Nanobody variants against a Por secretion system sorting domain protein

The target is a Por secretion system C-terminal sorting domain-containing protein from Neolewinella agarilytica, and the sequence used here may be just one domain of it. The nanobody's site spans several strands and their neighboring loops, where methionine, leucine and valine side chains lie among a number of arginines.

Target sequence: MVNINFTAEASGEAVLSLTDMMGRTISQRSLQVTEGLQTQTVDLSNTASGAYLLRVNVDGRQMVKRIVRQ

Starting nanobody (VHH): QVQLQESGGGTVQPGGSLKLSCSAAPERTFGIEVMGWFRQAPGQEREFVAGIDLRGGEIYYADSVKGRFTISRDNAMNAVYLQMNSVKAEDTAVYYCAAVDVSLVDSSSDLYAYWGQGTQVTVSS

Predicted complex (target, then binder):
Amino acid sequence: MVNINFTAEASGEAVLSLTDMMGRTISQRSLQVTEGLQTQTVDLSNTASGAYLLRVNVDGRQMVKRIVRQ
Amino acid sequence: QVQLQESGGGTVQPGGSLKLSCSAAPERTFGIEVMGWFRQAPGQEREFVAGIDLRGGEIYYADSVKGRFTISRDNAMNAVYLQMNSVKAEDTAVYYCAAVDVSLVDSSSDLYAYWGQGTQVTVSS
Repeated sequence: MVNINFTAEASGEAVLSLTDMMGRTISQRSLQVTEGLQTQTVDLSNTASGAYLLRVNVDGRQMVKRIVRQ
Repeated sequence: QVQLQESGGGTVQPGGSLKLSCSAAPERTFGIEVMGWFRQAPGQEREFVAGIDLRGGEIYYADSVKGRFTISRDNAMNAVYLQMNSVKAEDTAVYYCAAVDVSLVDSSSDLYAYWGQGTQVTVSS
């Protein structure tokens, strides 16, 4: 489990998509978030060690986080 | 806005070698943490070739190029390179450099936000 932080501009649906560097989706989940700083967990227990990319989409606005599995 | 520029494309014989370069302008921004190479042959979908995690240095290759291509970067992180060895006819494509910007928040669904215009590689006997 890895913690990630992002800021939501307003309350709404957040979609978290974990991908490899090739852009293939490994997992995806949705949740409701409130405006402000959000801390969420990403489960990497079924992945190989290495770097991954997490897409965080909140109400149509996207950001990408880099995540490392040790 | 970051602009990516590829160079080094050309014609090479099967079994030969070619080195591609990609430079970022302006100087690499702090938000770019992944860069990679994609390619697209006529009538095909764009496919991943190689990528590098610029913070941790971890490198990924598509299975079709493992052992033949090497991705690398310079120390100033102004450029990434793709060394293509033992090239095959199937490597003929336009090669694109791409980058992930972790500081960008936009309405796009694209994972790689920045793309170069592409450089042609032709493997021909």

All structures and binding changes here are computed by a model, with nothing measured. Numbering runs sequentially along each chain and follows no antibody scheme.

At the start, the binder's CDR3 lays V100, V102 and L111 over target L53 and V64, and runs alongside the target strand containing R61, Q62 and M63. In CDR2, binder D53 forms a salt bridge with target R66, while binder V34 (CDR1) and F48 (framework) rest against target M21 and M22, respectively. Note that both chains have an R55. Each round makes one or two swaps in the parent sequence, meaning the best binder so far, and is judged against it.

1. The swap is D106S in CDR3, where the aspartate shares a backbone-to-backbone hydrogen bond with target Q62. The predicted effect is positive, and S106 enters the parent sequence. Serine makes the same bond, so the contacts don't explain the gain. Possibly a small, neutral side chain is easier to hold beside the target strand than a carboxylate, which is costly to strip of water.

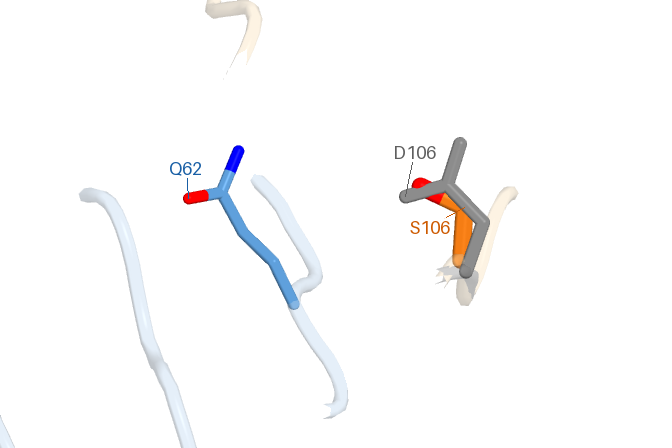
D106S beside target Q62, with the old side chain in gray, the new one in orange and the target in blue. In every panel, a dashed line is a polar contact in that particular model; the text counts only contacts that most of the models share.

2. Y60R in CDR2 comes with S107N in CDR3. The tyrosine lies against target M21 and hydrogen bonds to the backbone of target A51, while the serine only grazes target G60. Together they have a positive predicted effect, and both are kept. Binder R60 gives up the A51 bond but forms a salt bridge with target D20 and contacts both M21 and M22, and binder N107 hydrogen bonds to target R61. These gains probably outweigh placing R60 near the like charge of target R24, though neither swap can be credited alone.

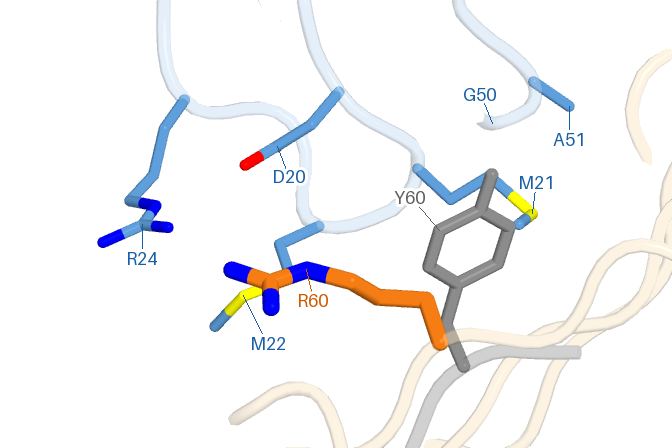
Y60R among target D20, M21, M22, R24 and A51.

3. Both V102L and S106Q fall in CDR3. The valine sits on target V64, and the serine holds the backbone bond to target Q62. Here the predicted effect is strongly negative, so the parent sequence stands. Binder L102 reaches target R66 as well as V64, Q106 keeps the backbone bond, and binder V34 picks up target L53. No lost contact accounts for the drop, but two longer side chains may crowd a loop that already fits closely.

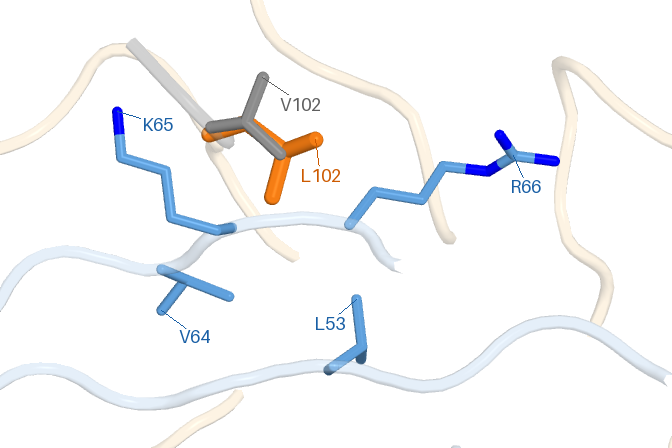
V102L with target L53, V64, K65 and R66.

4. This round changes CDR3 neighbors with L104G and V105L. The leucine skims target Q62, M63 and V64, and the valine nestles against target R61 and M63. The pair is strongly negative in the prediction and is dropped. G104 stays marginally in touch with target Q62 and M63, while L105 keeps the valine's partners and adds target E9. Glycine could make the loop too flexible, or losing the beta-branched valine could weaken its preference for an extended shape.

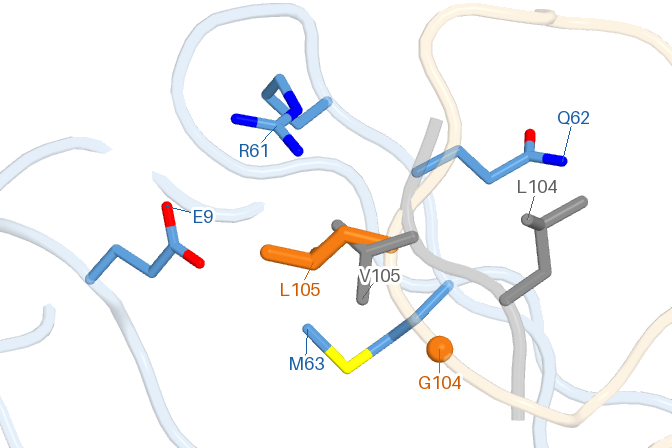
V105L and L104G near target E9, R61, Q62 and M63.

5. G56E in CDR2 is paired with L111N in CDR3. The glycine hardly reaches target R66, whereas the leucine presses against target L53, R55 and V64. The predicted effect is large and negative, and neither swap is kept. The variant cannot be placed reliably on the target, so there are no new contacts to read. A polar amide on that hydrophobic patch is a likely cause, although replacing a loop glycine may also strain the backbone.

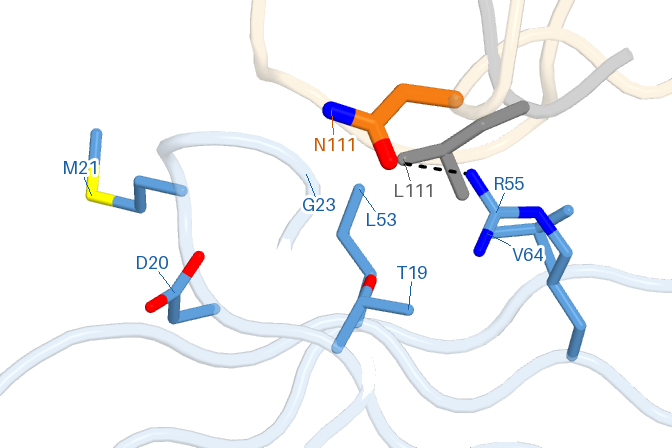
L111N with target M21, L53, R55 and V64.

6. Next come R55S in CDR2 and V102L in CDR3. Binder R55 leans on target R66 despite their shared charge, and V102 contacts target V64. The prediction comes out negative, leaving the parent sequence unchanged. S55 scarcely meets target R66, and binder E33 loses its contact there. As in round 3, L102 extends to target R66 and binder V34 gains target L53. The leucine is a suspect in both rounds, but shortening the arginine may also cost more in packing than it saves in repulsion.

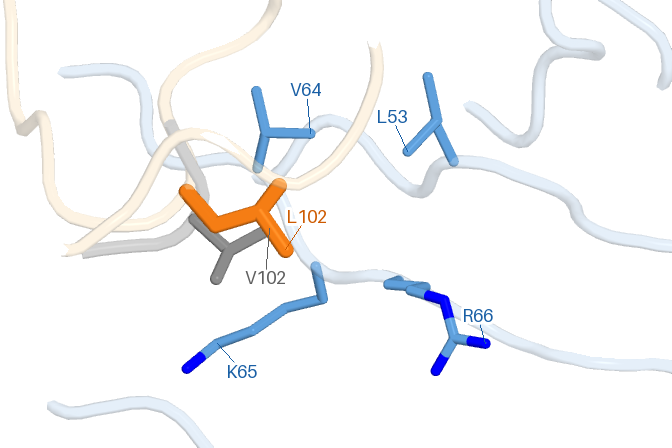
V102L beside target L53, V64, K65 and R66.

7. S106I alone replaces the CDR3 serine whose backbone pairs with target Q62. Its predicted effect is negative, and serine stays. The backbone bond survives with isoleucine, so again the contacts offer no explanation. Since serine outranks both aspartate and isoleucine in single swaps, the position seems to prefer something small, polar and uncharged.

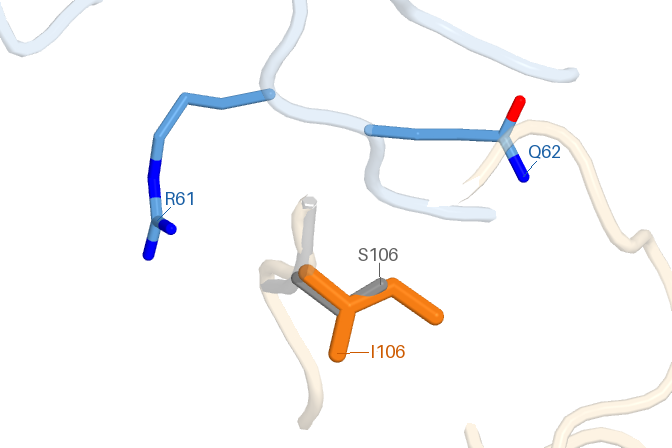
S106I next to target R61 and Q62.

8. I59T changes a CDR2 isoleucine that just brushes target M21. Predicted binding is about the same, and the swap is not carried forward. Threonine is just as marginal a contact, and binder E58 slips off target A51 at no evident cost. Position 59 probably contributes little to the interface.

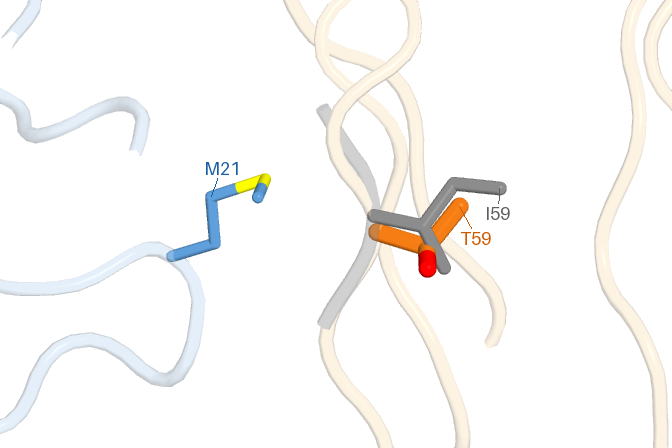
I59T near target M21.

9. V105Q and Y112L are made together in CDR3. The valine contacts target R61 and M63, and the tyrosine hydrogen bonds to the backbone of target M21. A strongly negative predicted effect rules the pair out, and no trustworthy bound arrangement emerges. Leucine has no side-chain hydrogen-bonding group, so an anchor to the M21 loop is plausibly lost. Glutamine may also suit target M63 less well than valine does.

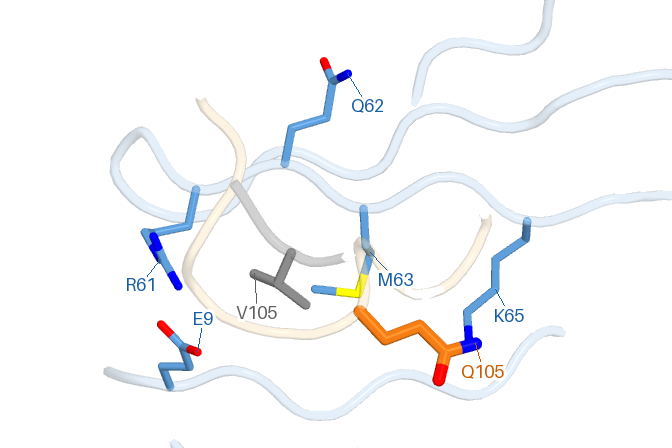
V105Q laid onto the parent's pose, with target E9, R61, Q62, M63 and K65.

10. The swaps are R55L in CDR2 and V105D in CDR3, replacing the arginine against target R66 and the valine against target R61 and M63. The predicted effect is negative, and both are discarded. L55 keeps the R66 contact without the repulsion. D105 still touches target M63 and gains a salt bridge and a backbone hydrogen bond with R61, but it also lands near the negative charge of target E9. That repulsion and the cost of desolvating aspartate may outweigh the new bonds, though the leucine's share is unknown.

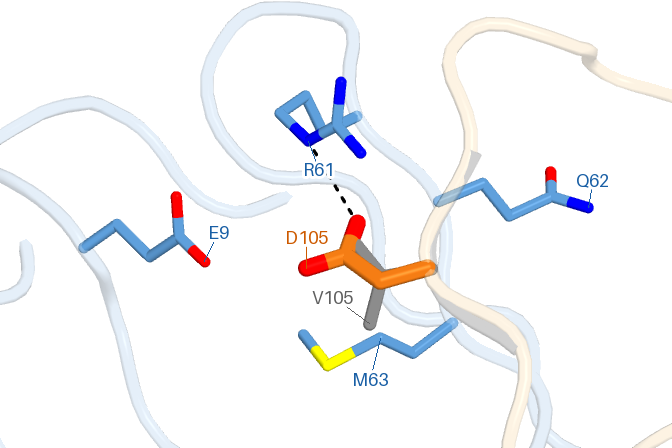
V105D among target E9, R61, Q62 and M63.

11. V105D now comes with V100L, also in CDR3. In the parent sequence, V100 covers target L53 and V64, and V105 meets target R61 and M63. This time the prediction is strongly negative, and the variant is set aside with no dependable binding geometry. The drop is larger than with the same aspartate in round 10, which suggests that position 100 has little room for a bigger side chain, although V100L is not tested alone.

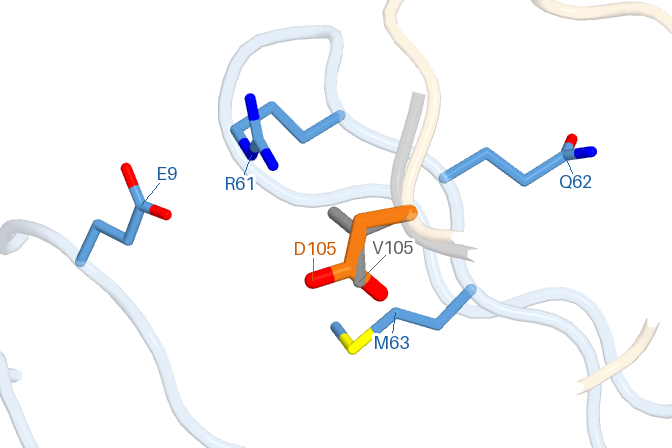
V105D with target E9, R61, Q62 and M63.

12. V105T and S106T put threonines side by side in CDR3, where the valine touches target R61 and M63 and the serine bonds to the Q62 backbone. The predicted effect is roughly neutral, so the parent sequence is retained. T105 loses target M63 but stays against R61 and adds a backbone hydrogen bond to it, while T106 preserves the Q62 bond. Threonine has valine's branched shape and serine's hydroxyl, which probably explains the tolerance.

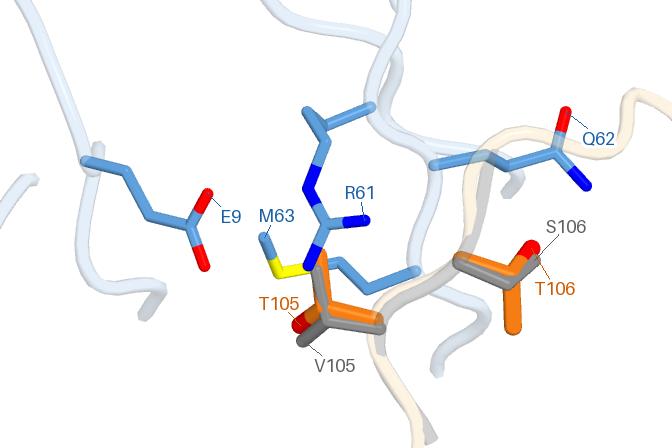
V105T and S106T alongside target E9, R61, Q62 and M63.

13. I59Y puts an aromatic ring in place of the CDR2 isoleucine at the fringe of target M21. The prediction is essentially unchanged, and isoleucine remains. Tyrosine also makes only glancing contact with M21. With both a smaller and a larger residue tolerated, this side chain likely lies outside the working interface.

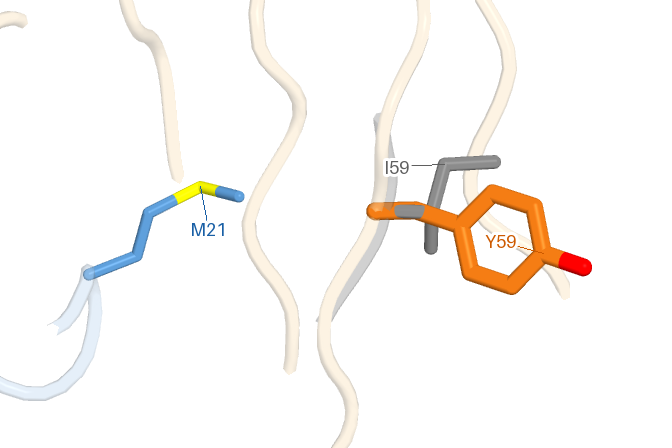
I59Y near target M21.

14. This round combines V105W and S109E in CDR3. The valine rests on target R61 and M63, and in the current parent the serine only lightly touches target R55 and Q62. The effect is predicted to be negative, and neither is adopted. W105 spreads across target F6, V56, V58, R61, Q62 and M63, with a backbone hydrogen bond to R61. E109 makes a backbone hydrogen bond to target R55, while binder E58 loses target A51. Fitting the bulky ring may shift the binder, or the glutamate may be costly to desolvate, so extra contacts need not mean a better fit.

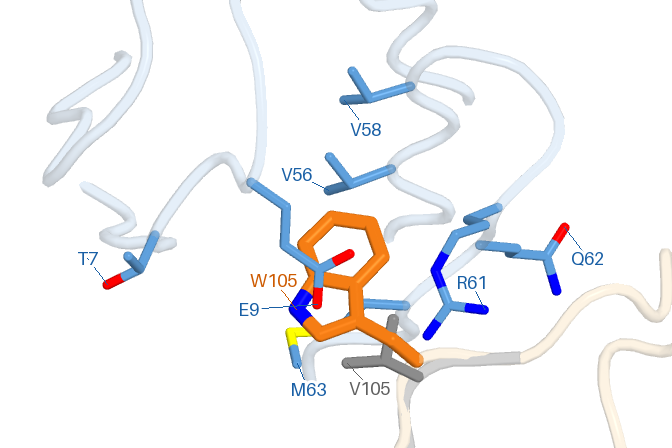
V105W with target V56, V58, R61, Q62 and M63.

15. R60Y restores the starting tyrosine in CDR2, alongside S108R in CDR3. Binder R60 bridges to target D20 and lies along M21 and M22, near R24, while S108 is barely within reach of target Q62. The predicted effect is negative, so the parent sequence holds. Y60 touches target M21 and regains the A51 backbone bond but loses D20 and M22, and R108 adds no real contact. Binder F48 also comes off target M21, and binder E58 off target A51. A looser hold on the methionine loop seems the likeliest cause.

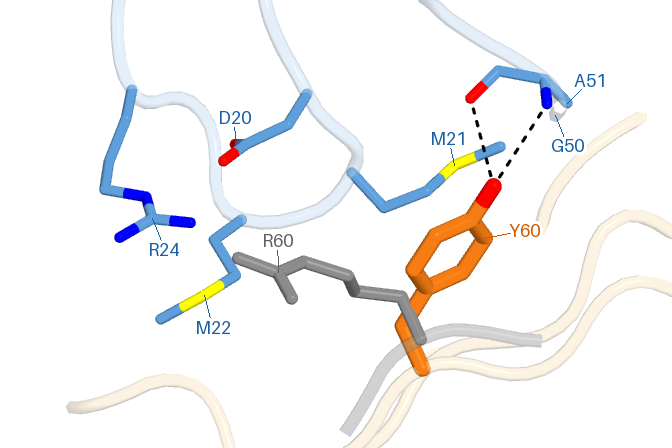
R60Y among target D20, M21, M22, R24 and A51.

16. R55S and R60Y replace two CDR2 arginines, the first lying against target R66 and the second engaging target D20, M21 and M22. This combination is negative in the prediction and is not kept. S55 stays in contact with target R66 this time, while Y60 makes the same trade as in round 15, with the same losses at binder F48 and E58. Two setbacks with different partner swaps suggest that arginine is preferred at binder position 60, though neither isolates it.

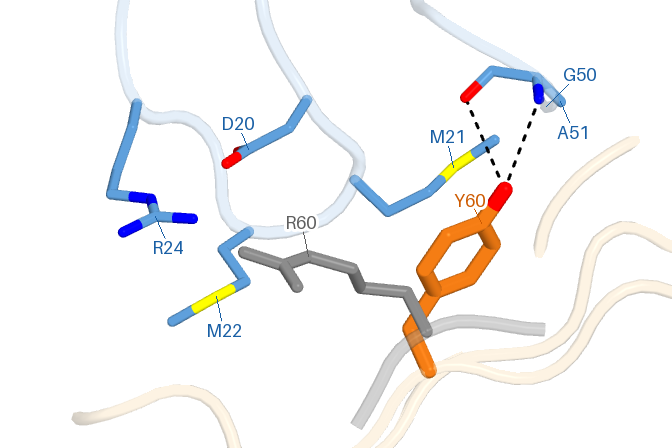
R60Y with target D20, M21, M22, R24 and A51.

17. E58W in CDR2 is paired with L104I in CDR3. The glutamate lies over target G50 and A51, and the leucine grazes target Q62, M63 and V64. The predicted effect is positive, and both swaps are carried forward. W58 covers target S49 and V68 in addition to G50 and A51, while I104 only brushes Q62 and M63. A broad ring plausibly suits this patch of small, uncharged residues better than a carboxylate does. Isoleucine could also help by favoring an extended loop, so the credit can't be divided.

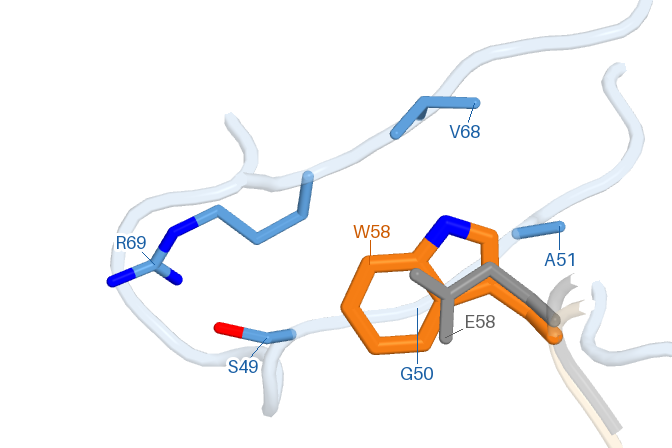
E58W with target S49, G50, A51, V68 and R69.

The best design overall is the one from round 17, which carries E58W, Y60R, L104I, D106S and S107N. Its predicted binding is far better than that of the start, and its interface is modelled with confidence.

Final nanobody: QVQLQESGGGTVQPGGSLKLSCSAAPERTFGIEVMGWFRQAPGQEREFVAGIDLRGGWIRYADSVKGRFTISRDNAMNAVYLQMNSVKAEDTAVYYCAAVDVSIVSNSSDLYAYWGQGTQVTVSS

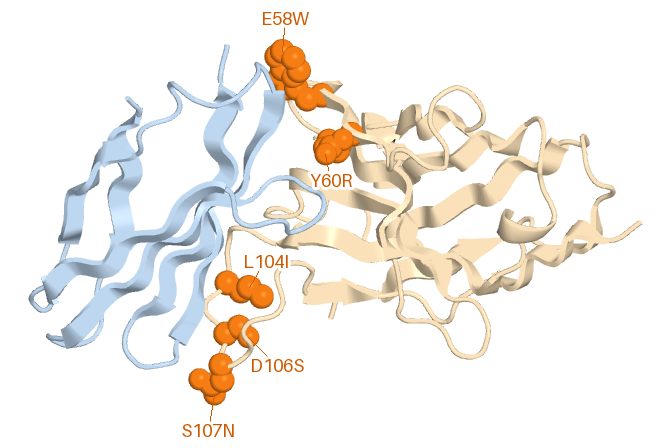
The final complex, with the target in pale blue, the binder in pale orange and the side chains that differ from the start as orange spheres.

So what does this target want? The predictions favor a snug hydrophobic center, with binder V100, V102 and L111 over target L53 and V64. Beside it, CDR3 follows the target strand from R61 to M63. There the preference is for a compact, beta-branched residue at binder position 105, a small hydroxyl-bearing one at 106, where the backbone supplies the bond, and probably a hydrogen-bonding side chain such as asparagine at 107.

Around that center, the favored binder holds the target's D20, M21 and M22 with R60, supported by its own V34, F48 and Y112. It also meets target R66 with the acidic D53 and covers target S49, G50, A51 and V68 with a large aromatic at position 58. Binder position 59 looks fairly free to vary.

The predictions disfavor variants with leucine at binder position 100 or 102, glycine at 104, a larger or acidic residue at 105 or 106, asparagine at 111 or leucine at 112, although most of that evidence comes from paired swaps. No variant that replaces binder R55 comes out ahead, despite its closeness to target R66. In these models, preserving the close fit of CDR3 appears to matter more than enlarging its side chains for extra contacts or removing every like-charge pair.